# Designing a minibinder against a cyanobacterial response regulator

The target is a two-component system response regulator from Leptolyngbyaceae, and the sequence used may represent just one domain of the protein. The binding site consists of a helix and its flanking loops, together with a nearby stretch toward the C-terminus.

Target sequence: MRSCERSVLRILIADDHELTRFTLKLALKGQPGIELVDVAENGVQAVEMVKRHHPDVVILDMQMPVLDGPGAAAQIKTIAPSVQIMAYSSLEEPRIERLIQEGTIDIFCRKDTAMTEILSKAKLLSQPLVEYPVF

Starting binder, 87 residues: DKKKIIKIIKKFLRIFKKAKKFLKKKGLEDLISDEDLKELKKILKRSADKGESPEKIRERVKRLIKVLFEKGDVDEDDVVKEFFKEQ

Here is the predicted structure of the unmutated complex.
């Protein structure tokens, strides 16, 4: 495990369904270089937990009670613009292209995506830009 | 419909216990603790009590099973086929 800048990617999960939260917690358990900082049950909790934990990435369900995913994402980007947001949904989200174009959501993953791919995308979102020579 | 949900839950718990035993044989028992199993049983009981759609419960259970086998480096086709055989 090796990163000069930080040794651990800090992830917040926000999803209103207990089994999904359990599944994601289990998926992250024992993953090198990853820390689950907290698990939110709705958008309001997600915003508050971003303030408290300052995660690198939020895995954010698009359909949650009280404050939905897009609403939470907008608030998170306002209070912590550097936090990367992975939209995570079992359904197609018709607003997703607009939300990405606006910078409200950084990337979209379907819930049936393999966990290894989800984790790989989360790691890529948090990496600094790498400059390469161009010929 | 609660009866269908309870059937799905019972079948899944048998598979989850098999996965736990398999991981223990590979020295990976830390991935699924006894407390994880206890919490899972409580979650599934609440899902049954809420009357959630059997199809949505099955979908979520399938994702959890896939996570278990991804972590254990187990051929998904062998064990997942057993779970989806006969509903």
């Amino acid at each position: 495990m090796r990163s000069c800048e930080r040794s651990v990617l800090r992830i917040l999960i926000a999803d209103d369904h207990e089994l999904t939260r359990f599944t994601l917690k289990l998926a992250l358990k024992g993953q090198p270089g990853i820390e689950l900082v907290d698990v939110a049950e709705n958008g309001v909790q997600a915003v508050e937990m971003v303030k408290r934990h300052h995660p690198d990435v939020v895995i954010l369900d698009m359909q949650m009670p009280v404050l939905d995913g897009p609403g939470a994402a907008a608030q998170i980007k306002t209070i912590a613009p550097s936090v990367q947001i992975m939209a995570y949904s079992s359904l197609e989200e018709p607003r997703i292209e607009r939300l990405i174009q606006e910078g409200t959501i950084d990337i979209f993953c379907r819930k049936d995506t393999a966990m290894t791919e989800i984790l790989s995308k989360a790691k890529l979102l948090s990496q600094p830009l790498v400059e390469y020579p161009v010929f | 419909d609660k009866k269908k949900i309870i059937k799905i839950i019972k079948k899944f718990l048998r598979i989850f216990k098999k996965a736990k035993k398999f991981l223990k044989k590979k020295g990976l028992e830390d991935l699924i603790s006894d407390e994880d199993l206890k919490e899972l049983k409580k979650i599934l009981k609440r899902s049954a009590d809420k009357g959630e759609s059997p199809e949505k419960i099955r979908e979520r259970v399938k994702r959890l099973i896939k996570v278990l086998f991804e972590k254990g480096d187990v051929d998904e086709d062998d064990v997942v086929k057993e779970f989806f055989k006969e509903q």

All structures here are models, and whether a change strengthens, weakens or maintains binding is computed rather than measured.

The binder's second and third helices lie against a hydrophobic surface formed by target Leu19, Phe22, Thr23 and Leu26. Target His17, Glu18 and Lys29 border it, and the third helix also reaches target residues Lys111 to Met115. Each step changes the binder and compares the result with the incumbent, the best design so far.

## The hydrophobic face and its borders

The first step is L40N/R63M/E70R. Leu40 rests on target Phe22, Arg63 on target Lys111, and Glu70 against target Ala114 and Met115, with a hydrogen bond to the latter's backbone. Predicted binding is far weaker, and the starting design stays. No reliable bound arrangement emerges. Losing a hydrophobic contact while reversing the charge of a backbone partner may be too costly, but the effects cannot be separated.

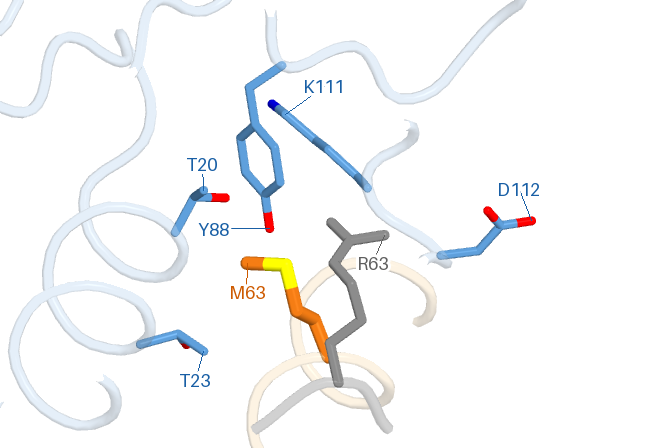
R63M near target Tyr88, Lys111 and Asp112, with the old side chain gray, the new one orange and target residues blue. The close-ups each come from a single predicted structure, whose polar contacts are dashed; only those that persist from model to model count as bonds in the text.

In L40F/S47T/R60S, Leu40 is replaced along with Ser47, which grazes target His17, and Arg60, which hydrogen-bonds to that histidine and touches target Leu19. Computed binding goes up, and this design becomes the incumbent. Phe40 spans target Leu19 and Phe22, Thr47 brushes Leu19, and Ser60 keeps only the Leu19 contact. Binder Asp36 moves from target Phe22 to Leu26, while Glu70 adds a hydrogen bond to target Thr116. Broader hydrophobic coverage by the ring is a plausible contributor, though no change is tested alone.

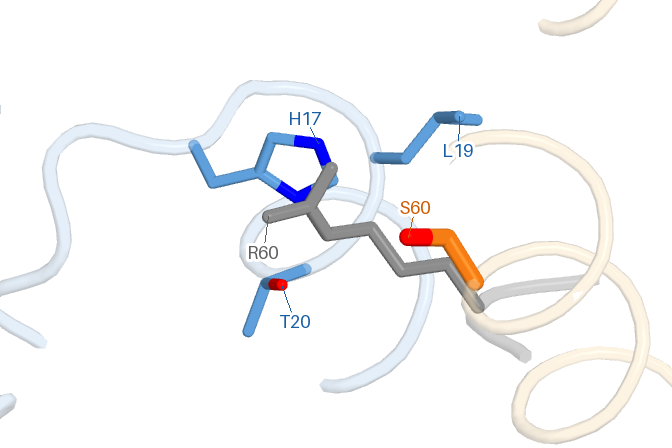
R60S beside target His17, Leu19 and Thr20.

D36P/E52Q alters the two ends of the site. Asp36 touches target Leu26 and forms a salt bridge with Lys29, while Glu52 hydrogen-bonds to target His17. Predicted affinity falls sharply. Gln52 keeps the hydrogen bond, but Pro36 only skims target Phe22, and binder Glu70 loses target Thr116. The missing salt bridge may matter, as may placing proline in a helix.

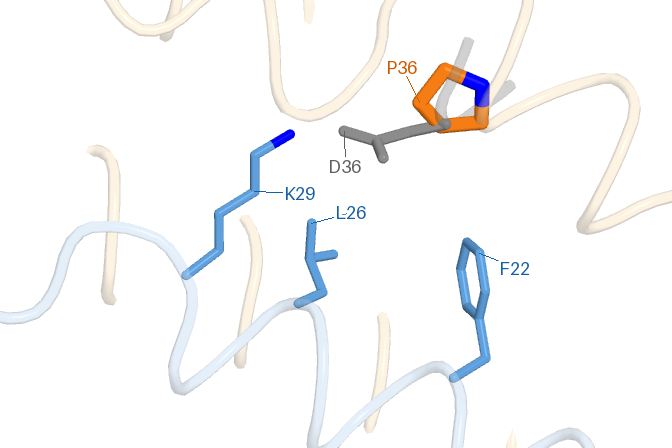
D36P with target Phe22, Leu26 and Lys29.

D36Q/L64Q replaces the same aspartate and also Leu64, which lies against target Phe22 and Thr23. The variant is much less likely to bind, by the model. The binder shifts on the target: Gln36 meets Phe22 and Leu26 without a salt bridge, and Gln64 leaves Phe22 for Leu19 while hydrogen-bonding to Thr23. That bond probably cannot repay the lost charge pair and the burial of an amide on a hydrophobic face.

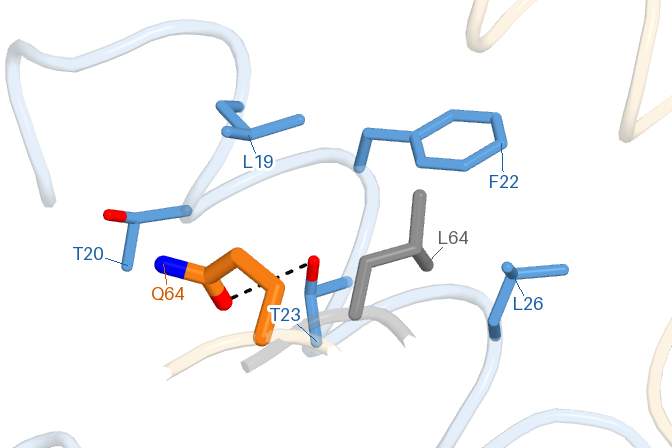
L64Q among target Leu19, Phe22, Thr23 and Leu26.

Next comes E39P/I57L/V67E. Glu39 lies against target Phe22, Ile57 is at the fringe of target Leu19, and Val67 contacts target Thr23 and Ala27. Computed binding drops steeply, and the model cannot place the binder with confidence. Proline may disrupt the second helix, and glutamate brings charge into a largely nonpolar contact.

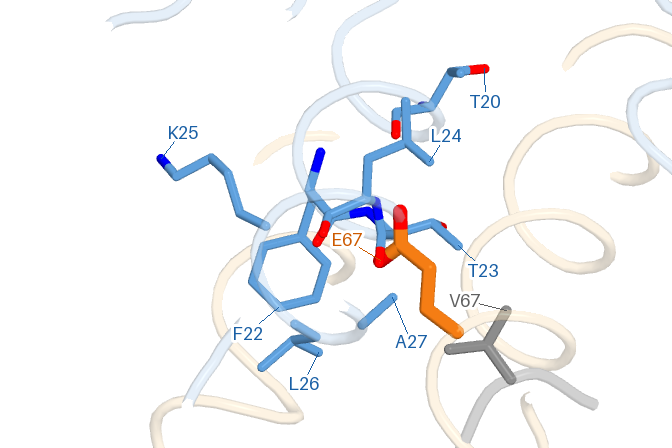
V67E, overlaid on the earlier design's pose, near target Thr23, Leu26 and Ala27.

S60A/L64F changes the serine touching target Leu19 and the leucine touching target Phe22 and Thr23. The pair is predicted to destabilize the complex greatly. Ala60 retains Leu19, and Phe64 extends to target Leu26, but binder Asp36 and Leu68 both lose that residue, and Glu70 loses a hydrogen bond to target Thr116. The larger ring may crowd out its neighbors, although the missing serine hydroxyl could also count.

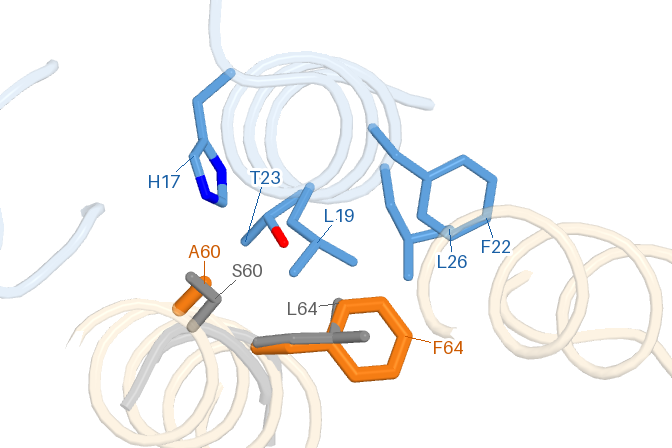
L64F and S60A with target Leu19, Phe22, Thr23 and Leu26.

## Contacts along the second and third helices

E39K/L44D/E70L replaces Glu39, beside target Phe22; Leu44, which now has no consistent target contact; and Glu70, which hydrogen-bonds to target Met115 and Thr116. Predicted binding is much weaker, with no dependable model of the complex. Leucine cannot accept the hydrogen bonds that a carboxylate can, and aspartate at position 44 may unsettle the binder's own packing.

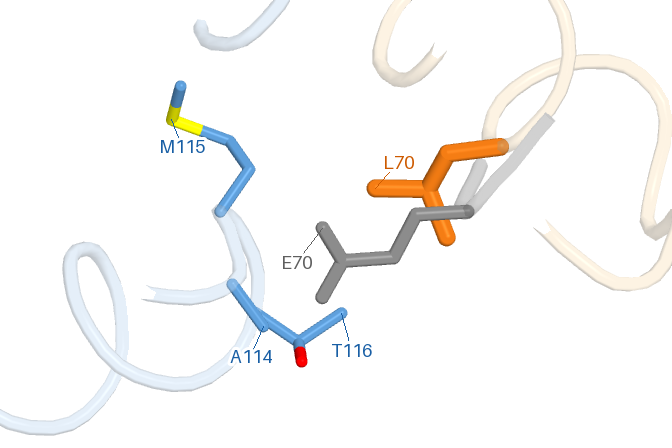
E70L beside target Ala114, Met115 and Thr116.

With E39F/I57V, the residues changed are Glu39, against target Phe22, and Ile57, in slight contact with target Leu19. Predicted affinity falls a long way. Phe39 still meets Phe22, whereas Val57 has no lasting target contact. Binder Asp36 loses target Leu26, and Glu70 loses its bond to the target Met115 backbone. These modest differences do not readily explain so large a drop.

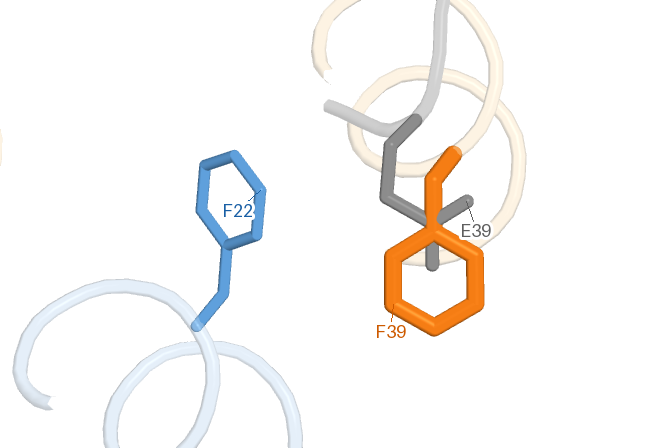
E39F next to target Phe22.

F40E/I57H/R63K exchanges the ring covering target Leu19 and Phe22, the isoleucine near Leu19, and the arginine against target Lys111. By the model, binding becomes far less likely, and no trustworthy pose is found. A carboxylate facing two hydrophobic side chains is the most evident liability, though the other changes may contribute.

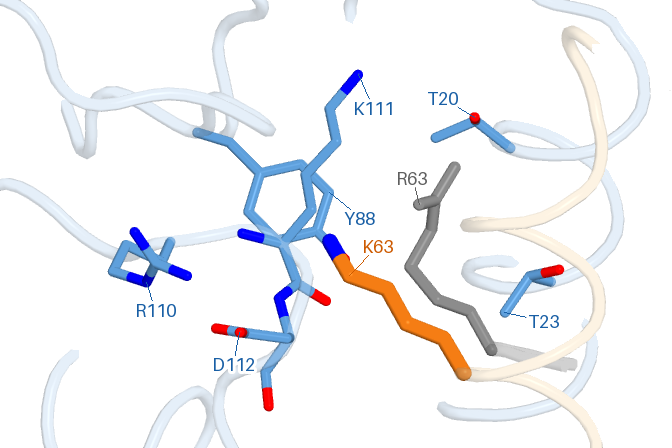
R63K, overlaid on the earlier design's pose, near target Tyr88, Lys111 and Asp112.

L31I/S60K changes a loop leucine with no regular target contact and the serine touching target Leu19. Predicted binding is stronger, and both changes pass into the new incumbent. Ile31 brushes target Lys29. Lys60 lies along target His17 and Leu19 and hydrogen-bonds to Thr20, despite approaching the like-charged Lys111. Binder Arg63 now touches target Asp112 and bonds to the Thr113 backbone, while Val67 reaches target Met115. Lysine may suit this spot by offering a nonpolar stem and a polar tip, but the credit belongs to the pair.

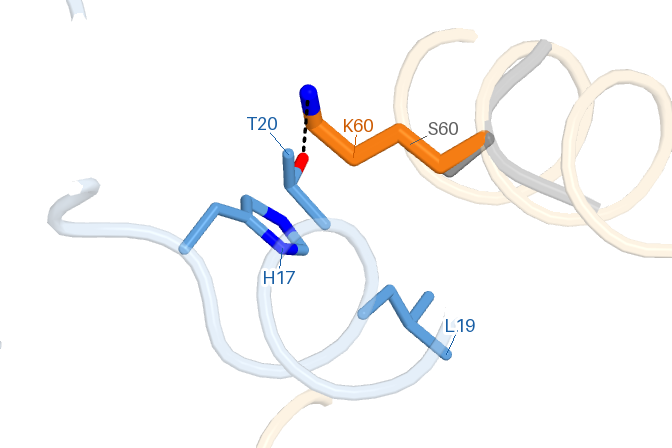
S60K with target His17, Leu19 and Thr20.

V67E/E70R combines two changes seen in separate earlier steps. Val67 contacts target Thr23, Ala27 and Met115, and Glu70 bonds to the target backbone at Met115 and Thr116. Computed binding goes down. Glu67 picks up a bond to the Met115 backbone but loses Ala27, and Arg70 touches only target Ala114. Binder Lys60 also loses its bond to target Thr20. Moving the carboxylate one helical turn apparently replaces only part of what Glu70 provides.

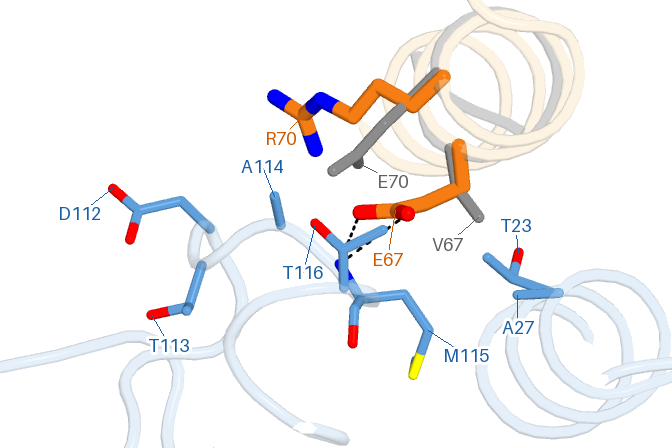
V67E and E70R near target Thr23, Ala27, Ala114, Met115 and Thr116.

In D30Q/E39N/R63L, Asp30 starts out grazing target Lys29, Glu39 sits against target Phe22 near the like-charged Glu18, and Arg63 bonds to the target backbone at Lys111 and Thr113. Predicted affinity falls. Gln30 remains marginal, Asn39 hardly reaches Phe22, and Leu63 touches target Asp112 without hydrogen bonding. Any relief of charge repulsion seems to be outweighed by the lost packing and backbone bonds.

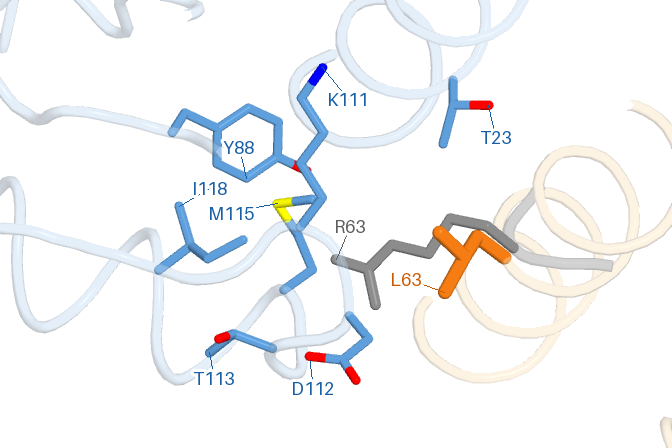
R63L beside target Lys111, Asp112 and Thr113.

## Around target His17 to Phe22 and the Lys111 loop

I43N/K60R replaces Ile43, which spans target Glu18, Leu19 and Phe22, and Lys60, the partner of target His17, Leu19 and Thr20. The step is predicted to destabilize the complex. Arg60 keeps those partners and adds a hydrogen bond to His17. Asn43 retains only Glu18, however, and binder Arg46 loses its salt bridge to that glutamate. Reduced hydrophobic cover at position 43 is the likelier cause.

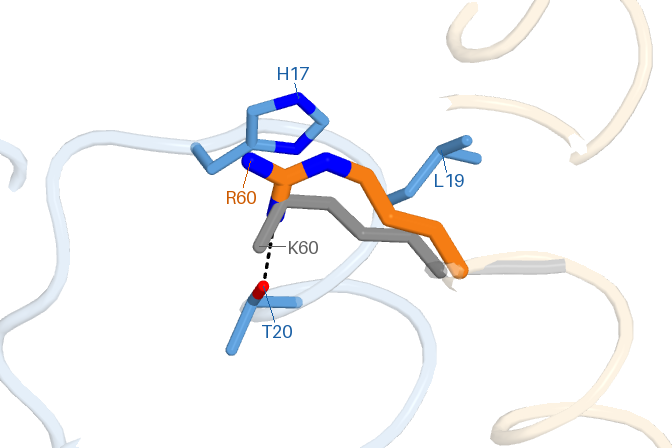
K60R with target His17, Leu19 and Thr20.

F40Y/I43M/E52K changes Phe40 and Ile43, which share target Leu19 and Phe22, and Glu52, which bonds to target His17. Predicted binding weakens greatly. Met43 preserves the isoleucine's contacts, but Tyr40 loses Leu19, and Lys52 keeps only a glancing contact with His17. The hydrogen bond and part of the hydrophobic cover disappear together, so either loss could be responsible.

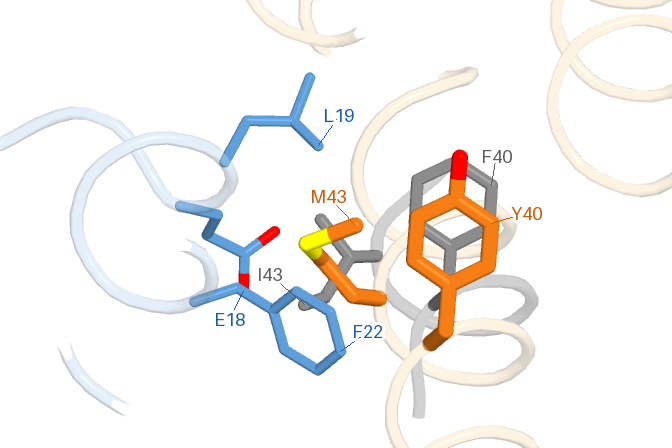
I43M and F40Y against target Glu18, Leu19 and Phe22.

L28F/R63Y involves a loop leucine without persistent target contact and the arginine bonded to the backbone of target Lys111 and Thr113. The model rates this variant less likely to bind. Phe28 likewise has no persistent contact. Tyr63 touches target Thr23, Lys111 and Asp112 and hydrogen-bonds to Tyr88 and the Thr113 backbone. These richer contacts do not explain the decline, which might reflect the lost positive charge or an effect of Phe28 within the binder.

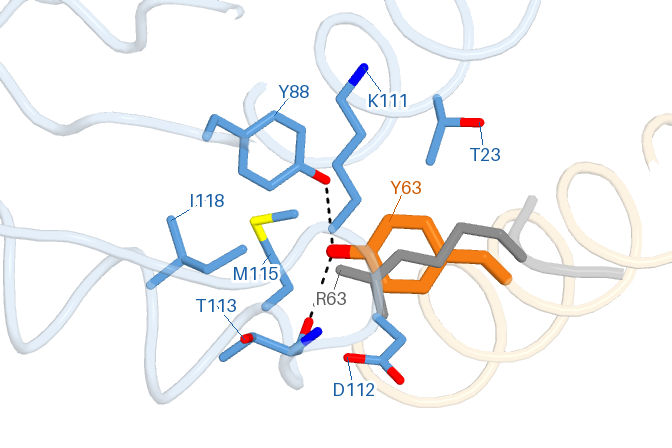
R63Y among target Thr23, Tyr88, Lys111, Asp112 and Thr113.

F40L/K60I returns position 40 from the ring covering target Leu19 and Phe22 to leucine, and replaces the lysine bonded to target Thr20. Computed binding goes down sharply. Leu40 reaches only target Phe22, and Ile60 only Leu19. Binder Arg63 and Glu70 also lose hydrogen bonds to target Thr113 and Thr116, respectively. The result is consistent with a benefit from both the ring's breadth and the lysine's polar reach.

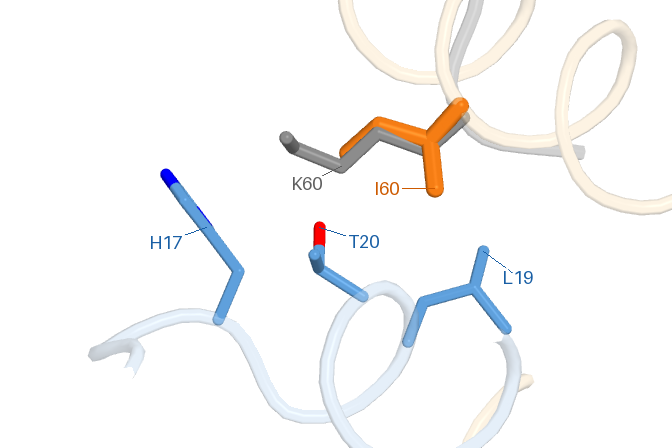
K60I beside target His17, Leu19 and Thr20.

I31V/T47E/K50R changes peripheral residues: Ile31 brushes target Lys29, Thr47 brushes target His17, and Lys50 has no stable partner on the target. Predicted affinity falls steeply. Val31 lightly touches target Leu26 and Lys29. Arg50 forms a salt bridge with target Glu18, but Glu47 puts a negative charge near that same residue. Binder Glu52 and Lys60 lose their hydrogen bonds to target His17 and Thr20, suggesting that the new charges disturb this polar edge.

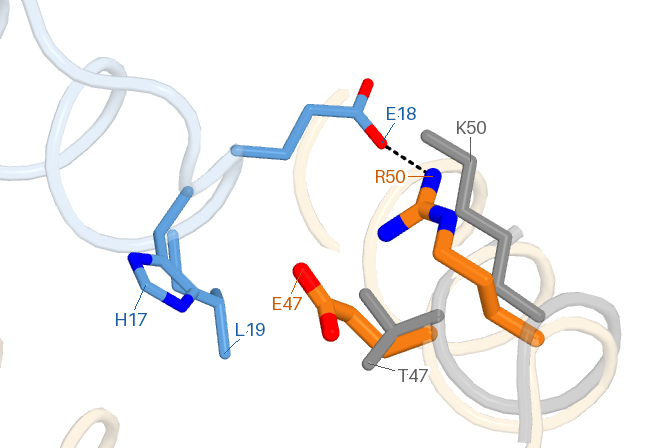
T47E and K50R near target His17, Glu18 and Leu19.

## What the target wants

The best design overall is the incumbent established by L31I/S60K. It differs from the start by L31I/L40F/S47T/R60K, has stronger predicted binding, and forms a confidently modelled interface.

Final binder sequence: DKKKIIKIIKKFLRIFKKAKKFLKKKGLEDIISDEDLKEFKKILKRTADKGESPEKIREKVKRLIKVLFEKGDVDEDDVVKEFFKEQ

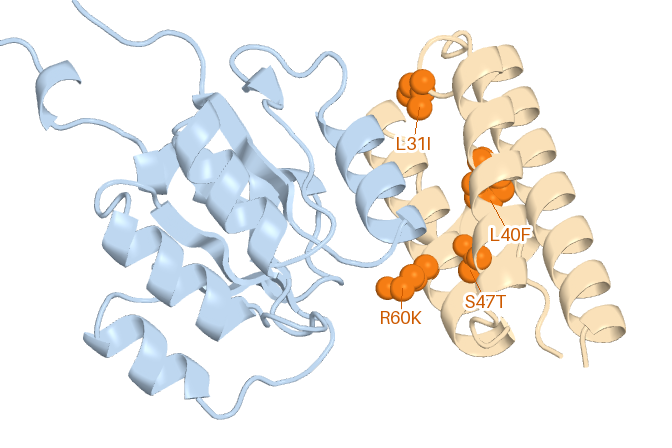
The final complex, with the target pale blue, the binder pale orange and side chains that differ from the start shown as orange spheres.

Because every step combines changes, preferences at single positions remain inferences. The predictions favor a hydrophobic center, with binder Phe40 and Ile43 covering target Leu19 and Phe22, and the aliphatic Leu64, Val67 and Leu68 lying along target Phe22, Thr23, Leu26 and Ala27.

Around that center, they favor well-placed polar groups: binder Asp36 for target Lys29, Arg46 for target Glu18, and Glu52 for target His17. Position 60 appears suited to a long side chain with a polar tip that reaches target Thr20. Binder Arg63 and Glu70 engage the target backbone between Lys111 and Thr116, and Lys71 does so at target Leu26 and Lys29. Glu39 is also worth keeping, since every variant that replaces it has weaker predicted binding.

The predictions disfavor polar or charged replacements in the hydrophobic center, proline in the second helix, extra bulk at position 64, and an added acid facing target Glu18. A new hydrogen bond or salt bridge is not enough to raise predicted affinity, so each change should be weighed against the contacts it displaces.